A minibinder against a Helicobacter rhodanese domain

The binder covers a patch where a short helix of the target lies beside a strand and loop near the C-terminus, a surface of tyrosine rings and aliphatic side chains with a few charged groups. The target is a rhodanese domain-containing protein from an unclassified Helicobacter, and the binder is a 65-residue, three-helix miniprotein. All structures and outcomes here are computed predictions, and none has been tested by experiment.

Target sequence: MNKNTSPRAVNPKDLKKMIDNCILIDVRNKGYFLIDHLKDSINVESAKRIGYIAQENKDKKILLYCHSGTTAKNISDELANSGIDNVYYVNGSFSEIVKADVEIIYYNQEK

Starting binder: DSENAQLLAAGPERRERIRALLIRAYERMMARVARRAGGDPELYRELTEEVHAELFRYMERLVAQ

This is the structural model for those sequences.
Amino acid sequence: MNKNTSPRAVNPKDLKKMIDNCILIDVRNKGYFLIDHLKDSINVESAKRIGYIAQENKDKKILLYCHSGTTAKNISDELANSGIDNVYYVNGSFSEIVKADVEIIYYNQEK
Amino acid sequence: DSENAQLLAAGPERRERIRALLIRAYERMMARVARRAGGDPELYRELTEEVHAELFRYMERLVAQ
Repeated sequence: MNKNTSPRAVNPKDLKKMIDNCILIDVRNKGYFLIDHLKDSINVESAKRIGYIAQENKDKKILLYCHSGTTAKNISDELANSGIDNVYYVNGSFSEIVKADVEIIYYNQEK
Repeated sequence: DSENAQLLAAGPERRERIRALLIRAYERMMARVARRAGGDPELYRELTEEVHAELFRYMERLVAQ
């Protein structure tokens, strides 16, 4: 397996530059999101619902992330194969995201 | 916001330890949900909401230590 990137892949080290211009989606199960997540991200686990969000926001990039990058990549690829090409994914782990100088909410409490 | 501030003030080792405990607990709870729901999607959803509430209480206890 020597092709680990696609045109929709985002390197974690580029994340800080990119997140302000994206709709950020955590595709992990909600319990993981509650434990910690990227600031301003929303939790959406369904590829179908992500597709609807992407179609309603064609002028924006949708940026997915998960534990390892694999699920996010699979969803991005699935949607691209169906003609929805504004869905990007972080090509890296949540640990790498934490190290990318981005804000993490460690305990999803609303004020 | 005080719970988040308390966790951020802890060292990175304590934050990582608390996170690992929460993930382990969540995964055990969700395995039990899967068995109890027995393929019933409405019951799965209801039990999952109970897990999220219990996880939140566990998070509060761990952070307060």

At the start, the binder's first helix runs along the target's Tyr106 and Tyr107. Its second helix lays Leu22 on the target's Ile35, and Tyr26 and Glu27 against the target's Tyr32. Its third helix stretches from the target's Lys30 and Leu34 to Tyr107 and Gln109. Each trial makes two changes to the best design so far and is judged against that design.

Trial 1. Once Glu3 goes to Leu and Tyr26 to Ser, the binder is predicted to grip the target far more loosely. No reliable pose emerges. Tyr26 had covered the target's Gly31 and Tyr32 and hydrogen bonded to the Gly31 backbone, a reach serine lacks. Leucine also cannot make Glu3's hydrogen bond to the target's Gln109, so either change could contribute. The starting design stays.

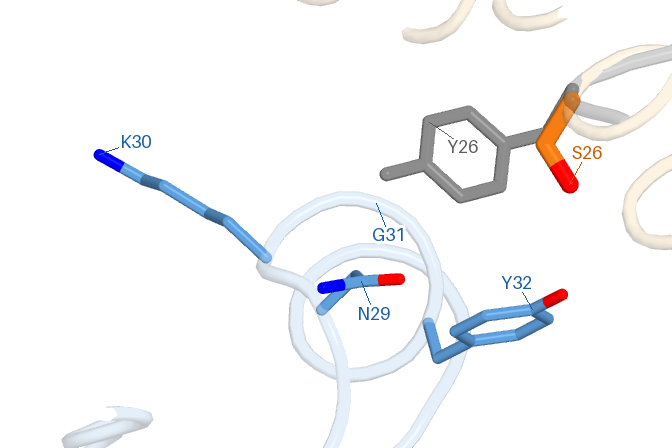
Tyr26 to Ser, overlaid on the earlier pose near target Gly31 and Tyr32, with the old side chain gray, the new one orange and target residues blue. Each close-up shows one of several predicted models, with close polar atoms joined by dashes; the text goes by what most predictions agree on, which may be fewer bonds.

Trial 2. The binder with Leu22 to Ile and Glu60 to Asp is a weaker predicted hit. Ile22 still rests on the target's Ile35, while Asp60 gives up a marginal contact with the target's Tyr107. The binder's Phe56 leaves target Gln109, and its Val63 finds target Asn108. Isoleucine's β-branch may fit this helical site less well, though the contacts don't settle it. Neither change is kept.

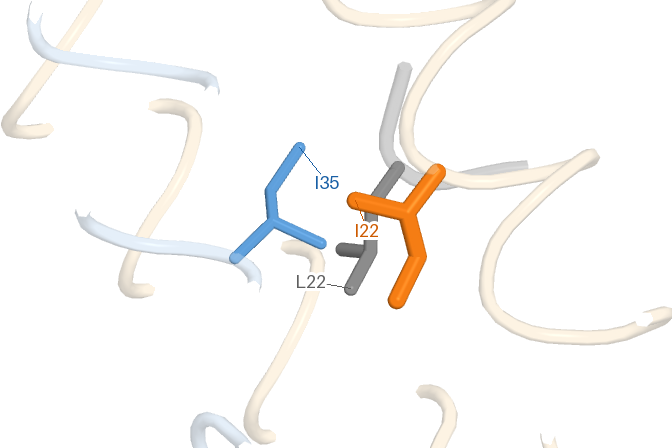
Leu22 to Ile, with the target's Ile35.

Trial 3. Changing Leu7 to Met and Glu60 to Asp seems favorable to predicted binding. Met7 lies on the target's Tyr106 as leucine did, and its flexible thioether may adapt better to the ring. This time Asp60 packs and hydrogen bonds with the target's Tyr107, and the binder's Phe56 gains target Leu34. Since Asp60 also appeared in trial 2, the opposite results point to positions 7 and 22. Both changes are carried forward.

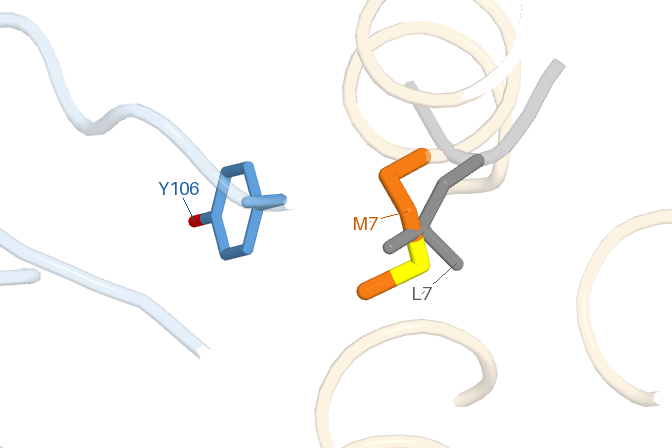
Leu7 to Met, with the target's Tyr106.

Trial 4. With Glu3 changed to Val and Phe56 to Leu, the modelled grip tightens. Val3 keeps the contact with the target's Tyr107, putting a nonpolar group against the ring in place of a charged one. Leu56 retains the target's Leu34 and Tyr107 but no longer reaches Gln109. A snugger hydrophobic fit is plausible, though the credit can't be divided. Both changes join the best design so far, in which Met59 now rests on the target's Ile35 and Asp60 has no stable partner.

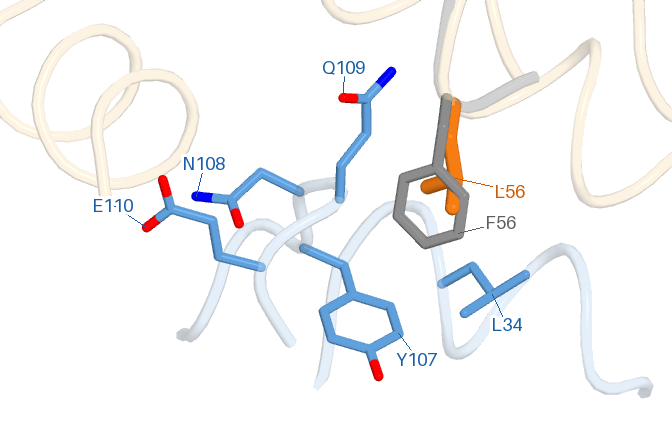
Phe56 to Leu, with the target's Leu34, Tyr107 and Gln109.

Trial 5. The binder with Glu27 to Asp and Asp60 to Glu comes out as a comparable predicted hit. The shorter Asp27 keeps the hydrogen bond to the target's Tyr32 but loses the packing, while the longer Glu60 packs and hydrogen bonds with the target's Tyr107. These effects may cancel, or both may be minor. Neither change is kept.

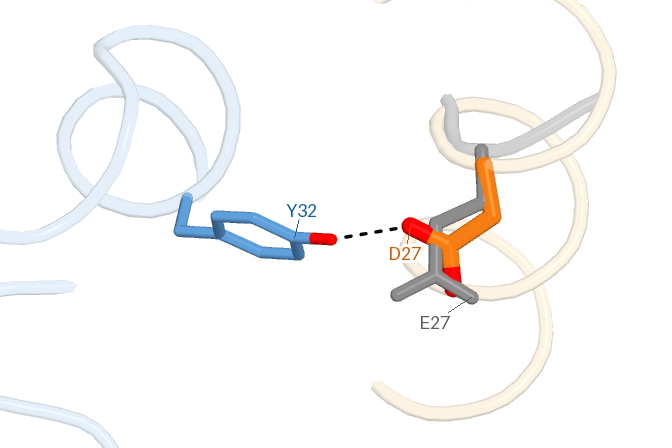
Glu27 to Asp, with the target's Tyr32.

Trial 6. Glu13 to Gly together with Asp60 to Glu appears inconsequential for predicted binding. Position 13, in the second helix, has no lasting target contact in either form. Glu60 now only grazes the target's Gln109, so its hydrogen bond in trial 5 looks unreliable, and either acid seems to serve here. The pair is not adopted.

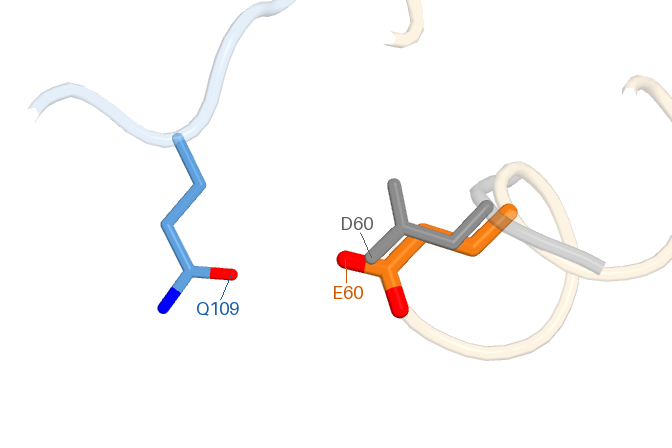
Asp60 to Glu, with the target's Gln109.

Trial 7. Once Leu8 goes to Gln and Glu27 to Asp, the binder is expected to hold about as tightly as the best design so far. Gln8 preserves the packing on the target's Tyr106 and adds a hydrogen bond to the target's Ile104 backbone. Such a bond may merely replace one to water. Asp27 again keeps only its hydrogen bond to target Tyr32. Neither change is kept.

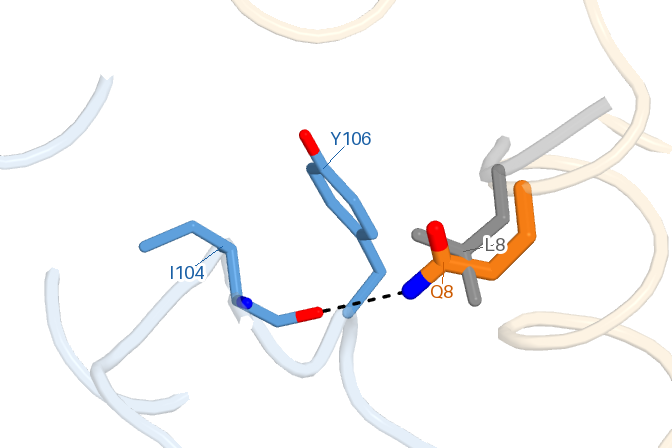
Leu8 to Gln, with the target's Ile104 and Tyr106.

Trial 8. Ser2 to Arg with His52 to Arg gives a much weaker predicted hit. Position 2 stays off the target. Arg52 packs on the target's Lys30 and Leu34 as histidine did, but farther along the third helix Met59 loses the target's Ile35. I suspect that a long cation beside a lysine unsettles this helix, though Arg2 can't be excluded. Both changes are dropped.

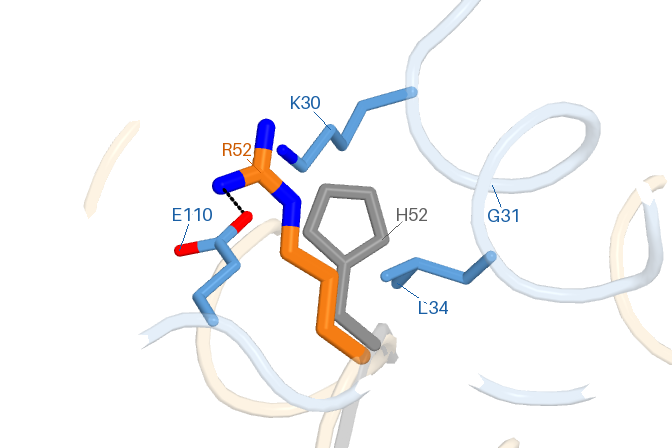
His52 to Arg, with the target's Lys30 and Leu34.

Trial 9. Asp1 to Leu with Leu22 to Tyr looks strongly unfavorable to predicted binding. Position 1 makes no stable contact either way. Tyr22 stays on the target's Ile35 and hydrogen bonds to its Asp36, and the binder picks up target Phe94, Ser95 and the Tyr107 backbone. However, the binder's Arg15 leaves target Tyr106 and its Glu27 leaves target Tyr32. The bulky ring probably disturbs the seating of the second helix, and the new contacts don't compensate. The pair is discarded.

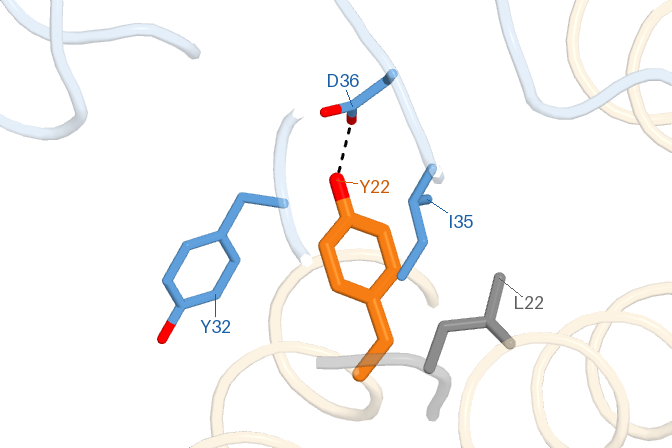
Leu22 to Tyr, with the target's Tyr32, Ile35 and Asp36.

Trial 10. After Arg19 goes to Lys and Ile23 to Arg, the computed grip is about the same. Arg19 had simply packed against the target's Asp36, whereas Lys19 also forms a salt bridge with it and touches target Ile35 and Tyr106. Arg23 lies on the target's Tyr32, which isoleucine only brushed. The cost of desolvating and ordering these long, charged side chains may offset the gains. Neither is kept.

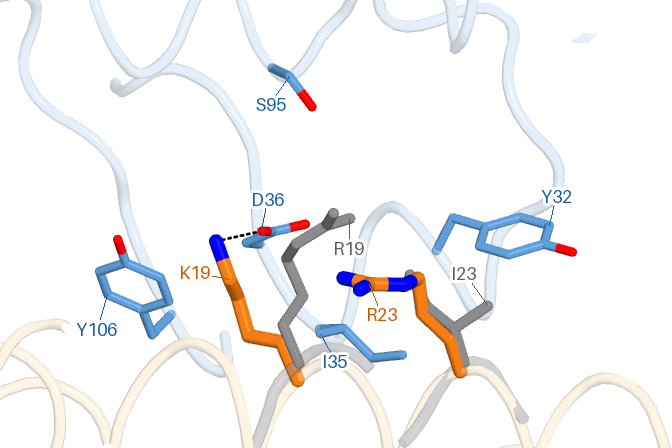
Arg19 to Lys and Ile23 to Arg, with the target's Tyr32, Ile35, Asp36 and Tyr106.

Trial 11. The binder with Glu27 to Arg and Leu55 to Ser is a weaker hit in the prediction. Arg27 hydrogen bonds to the target's Tyr32 without packing on it, much as the tolerated Asp27 did. Ser55, in the third helix, loses leucine's hold on the target's Gly31 and Ile35. That missing hydrophobic bulk is the likelier cause, although the charge reversal could matter too. Both changes are dropped.

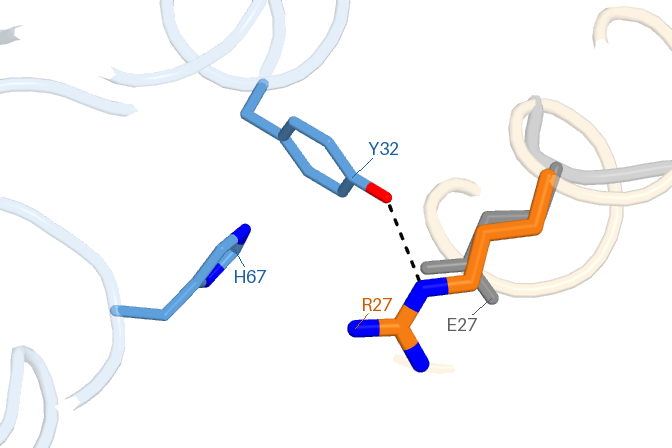
Glu27 to Arg, with the target's Tyr32 and His67.

Trial 12. Asp1 to Lys with Met59 to Val seems unfavorable to modelled binding. Position 1 again has no steady partner. Val59 touches the target's Tyr107 in place of Ile35, and the binder's Asn4 stops packing on target Tyr106. Valine is probably too short to take over methionine's role against Ile35. The best design so far stands.

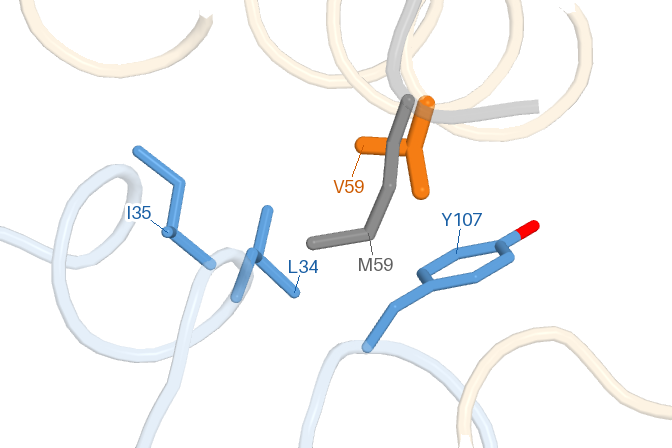
Met59 to Val, with the target's Leu34, Ile35 and Tyr107.

Trial 13. Once Met7 returns to Leu and Tyr26 goes to Lys, the predicted grip is far looser. The binder has no dependable pose. Leu7 supported binding models in the starting design, so suspicion falls on Lys26, which offers no flat face for the target's Gly31 and Tyr32 and would bring a positive charge near its Lys30. Neither change is kept.

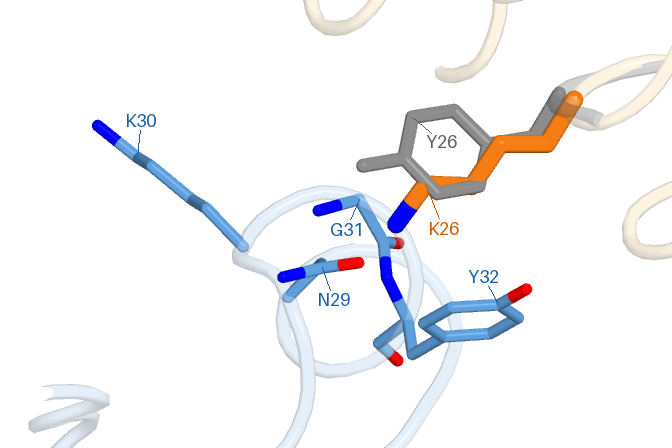
Tyr26 to Lys, overlaid on the earlier pose near the target's Lys30, Gly31 and Tyr32.

Trial 14. Val3 to Tyr with Asn4 to Leu yields a weaker predicted hit. Tyr3 packs on the target's Tyr106 and Tyr107 and hydrogen bonds to its Ile35 backbone, and the binder's Asp60 regains target Tyr107. Leu4 cannot make asparagine's hydrogen bond to the target's Tyr106 backbone and moves to target Gln109. That loss or crowding by the new ring could be responsible. The pair is not adopted.

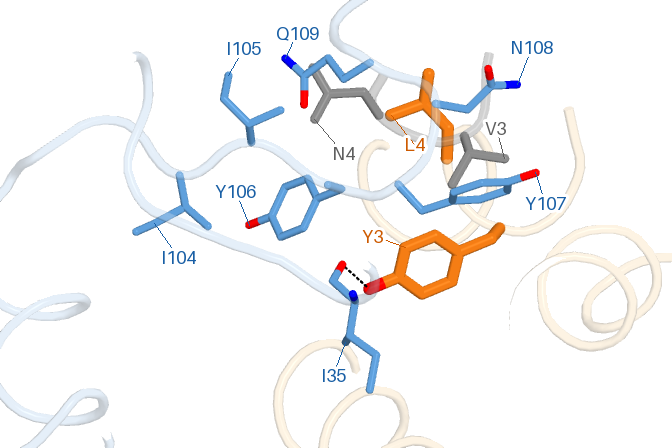
Val3 to Tyr and Asn4 to Leu, with the target's Ile35, Tyr106, Tyr107 and Gln109.

Trial 15. Asn4 to Asp with Met7 to Leu appears to make little difference to predicted binding. The pose shifts, however. Asp4 trades the target's Tyr106 for Gln109, Leu7 makes only glancing contacts, and the binder's Leu8 leaves Tyr106 too. Instead, the binder's Arg15, Ile18 and Arg19 engage target Tyr107, the arginines through backbone hydrogen bonds. The second helix seems to compensate, so neither Asn4 nor Met7 looks indispensable. The best design so far is unchanged.

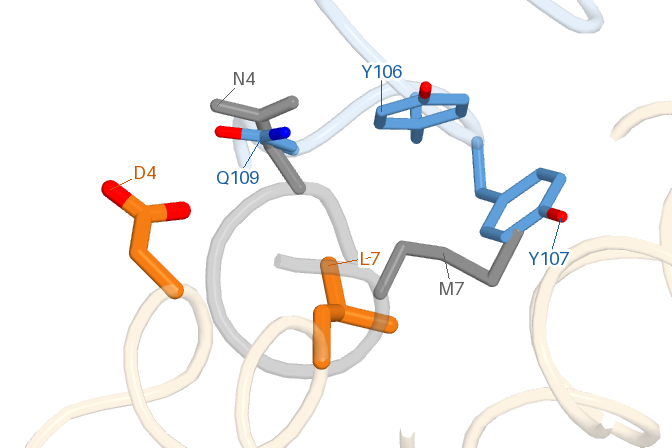
Asn4 to Asp and Met7 to Leu near the target's Tyr106, Tyr107 and Gln109, with the old binder overlaid on the new pose.

Trial 16. With Ser2 changed to Val and Tyr26 to Arg, the binder is expected to grip much more loosely. Position 2 remains out of contact. Arg26 packs on the target's Gly31 and Tyr32, but hydrogen bonds to Tyr32 in place of the Gly31 backbone. The binder's Glu27 loses target Tyr32, and its Leu55 loses target Gly31. Arginine apparently fills the space without preserving the surrounding fit. Both changes are dropped.

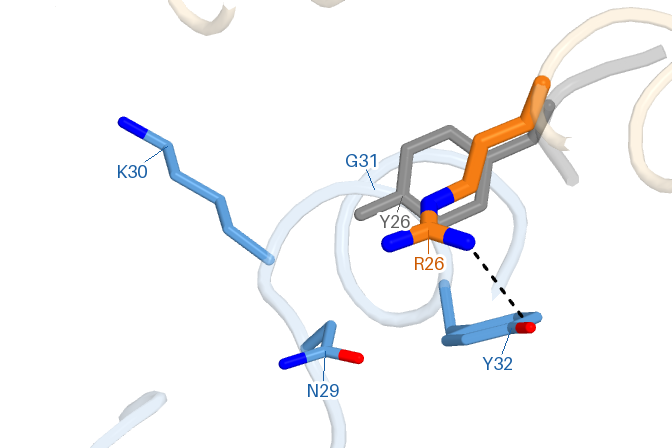
Tyr26 to Arg, with the target's Gly31 and Tyr32.

Trial 17. The binder with Val3 to Leu and Met59 to Leu is a far weaker predicted hit. Leu3 keeps valine's contact with the target's Tyr107. As in trial 12, position 59 switches from target Ile35 to Tyr107 and the binder's Asn4 loses its packing on target Tyr106. The repetition suggests that methionine's unbranched reach matters, but it doesn't explain the size of the drop, and Leu3 may contribute. Neither change is kept.

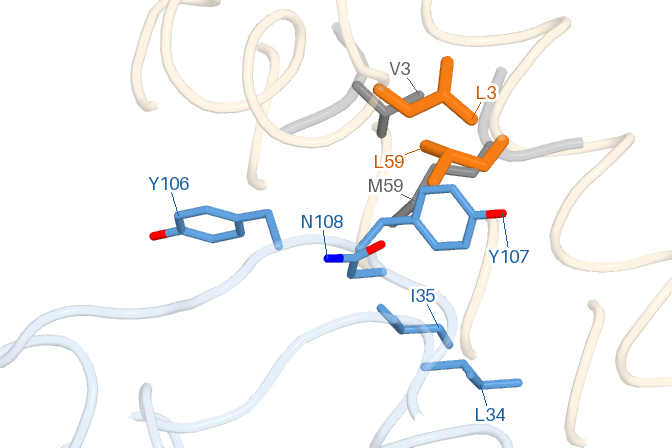
Val3 to Leu and Met59 to Leu, with the target's Ile35, Tyr106 and Tyr107.

Trial 18. Tyr26 to Asn with Glu27 to Met seems highly unfavorable to computed binding. Asn26 still touches the target's Gly31 but loses both the backbone hydrogen bond and the packing on target Tyr32. Met27 has no carboxylate for the Tyr32 hydrogen bond and scarcely meets the ring. Together they leave that tyrosine largely unengaged, which probably explains the result. The pair is discarded.

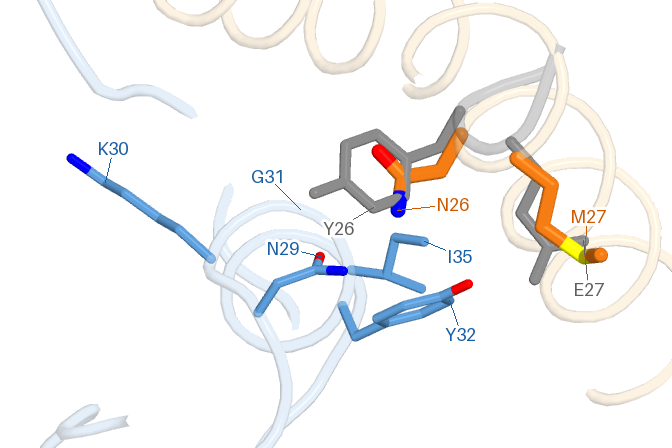
Tyr26 to Asn and Glu27 to Met, with the target's Gly31 and Tyr32.

Trial 19. Once Arg19 goes to Leu and Tyr26 to Glu, the modelled grip is far looser. No trustworthy pose is found. Leu19 removes the cation facing the target's Asp36. Glu26 has no ring to cover the target's Gly31 and, when charged, cannot donate a hydrogen bond to a backbone carbonyl. Either could hurt, though the outcome matches every other replacement of Tyr26. Neither is kept.

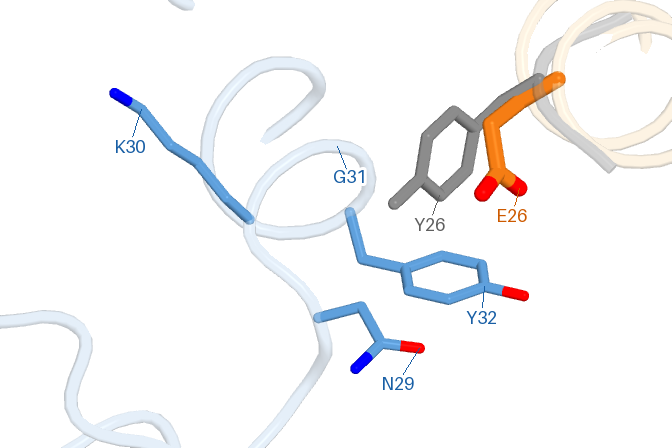
Tyr26 to Glu, overlaid on the earlier pose near the target's Gly31 and Tyr32.

The best design overall comes from trial 4 and carries Glu3 to Val, Leu7 to Met, Phe56 to Leu and Glu60 to Asp. It is predicted to bind far better than the start, with a confidently modelled interface.

Final binder: DSVNAQMLAAGPERRERIRALLIRAYERMMARVARRAGGDPELYRELTEEVHAELLRYMDRLVAQ

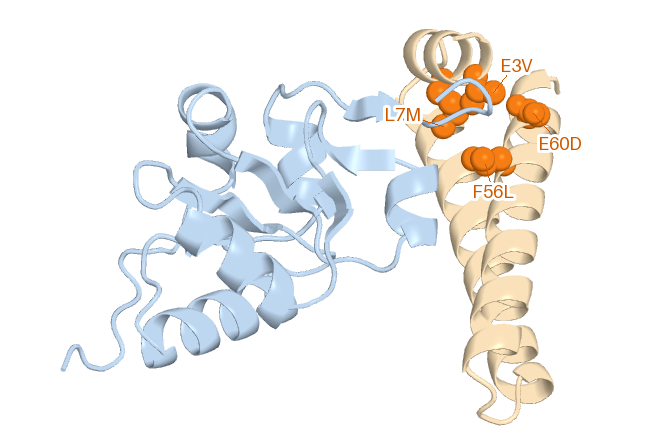
The final complex, with the target pale blue, the binder pale orange and side chains that differ from the start as orange spheres.

The predictions favor, above all, a tyrosine at binder position 26, covering the target's Gly31 and Tyr32 and hydrogen bonding to the backbone. Ser, Lys, Arg, Asn and Glu each accompanied a large loss, though always alongside a second change, and no other aromatic was tried. Next door, either Glu or Asp at 27 serves as the partner for target Tyr32.

Around the target's Leu34 and Ile35, the predictions favor closely fitted nonpolar side chains: Leu22, Leu55, Leu56 and the slender Met59, with His52 beside target Lys30. Along the target's Tyr106 and Tyr107, they favor a compact Val3, with Asn4 bonding to the backbone and Met7 and Leu8 on the Tyr106 ring, though this edge is more forgiving. Either Arg or Lys at 19 suits target Asp36.

The changes to be wary of are bulk or β-branching at 22, a small polar residue at 55, branched replacements at 59 and arginine at 52. Extra hydrogen bonds and salt bridges at the rim do not reliably improve predicted binding, so the fit around the target's short helix should come first.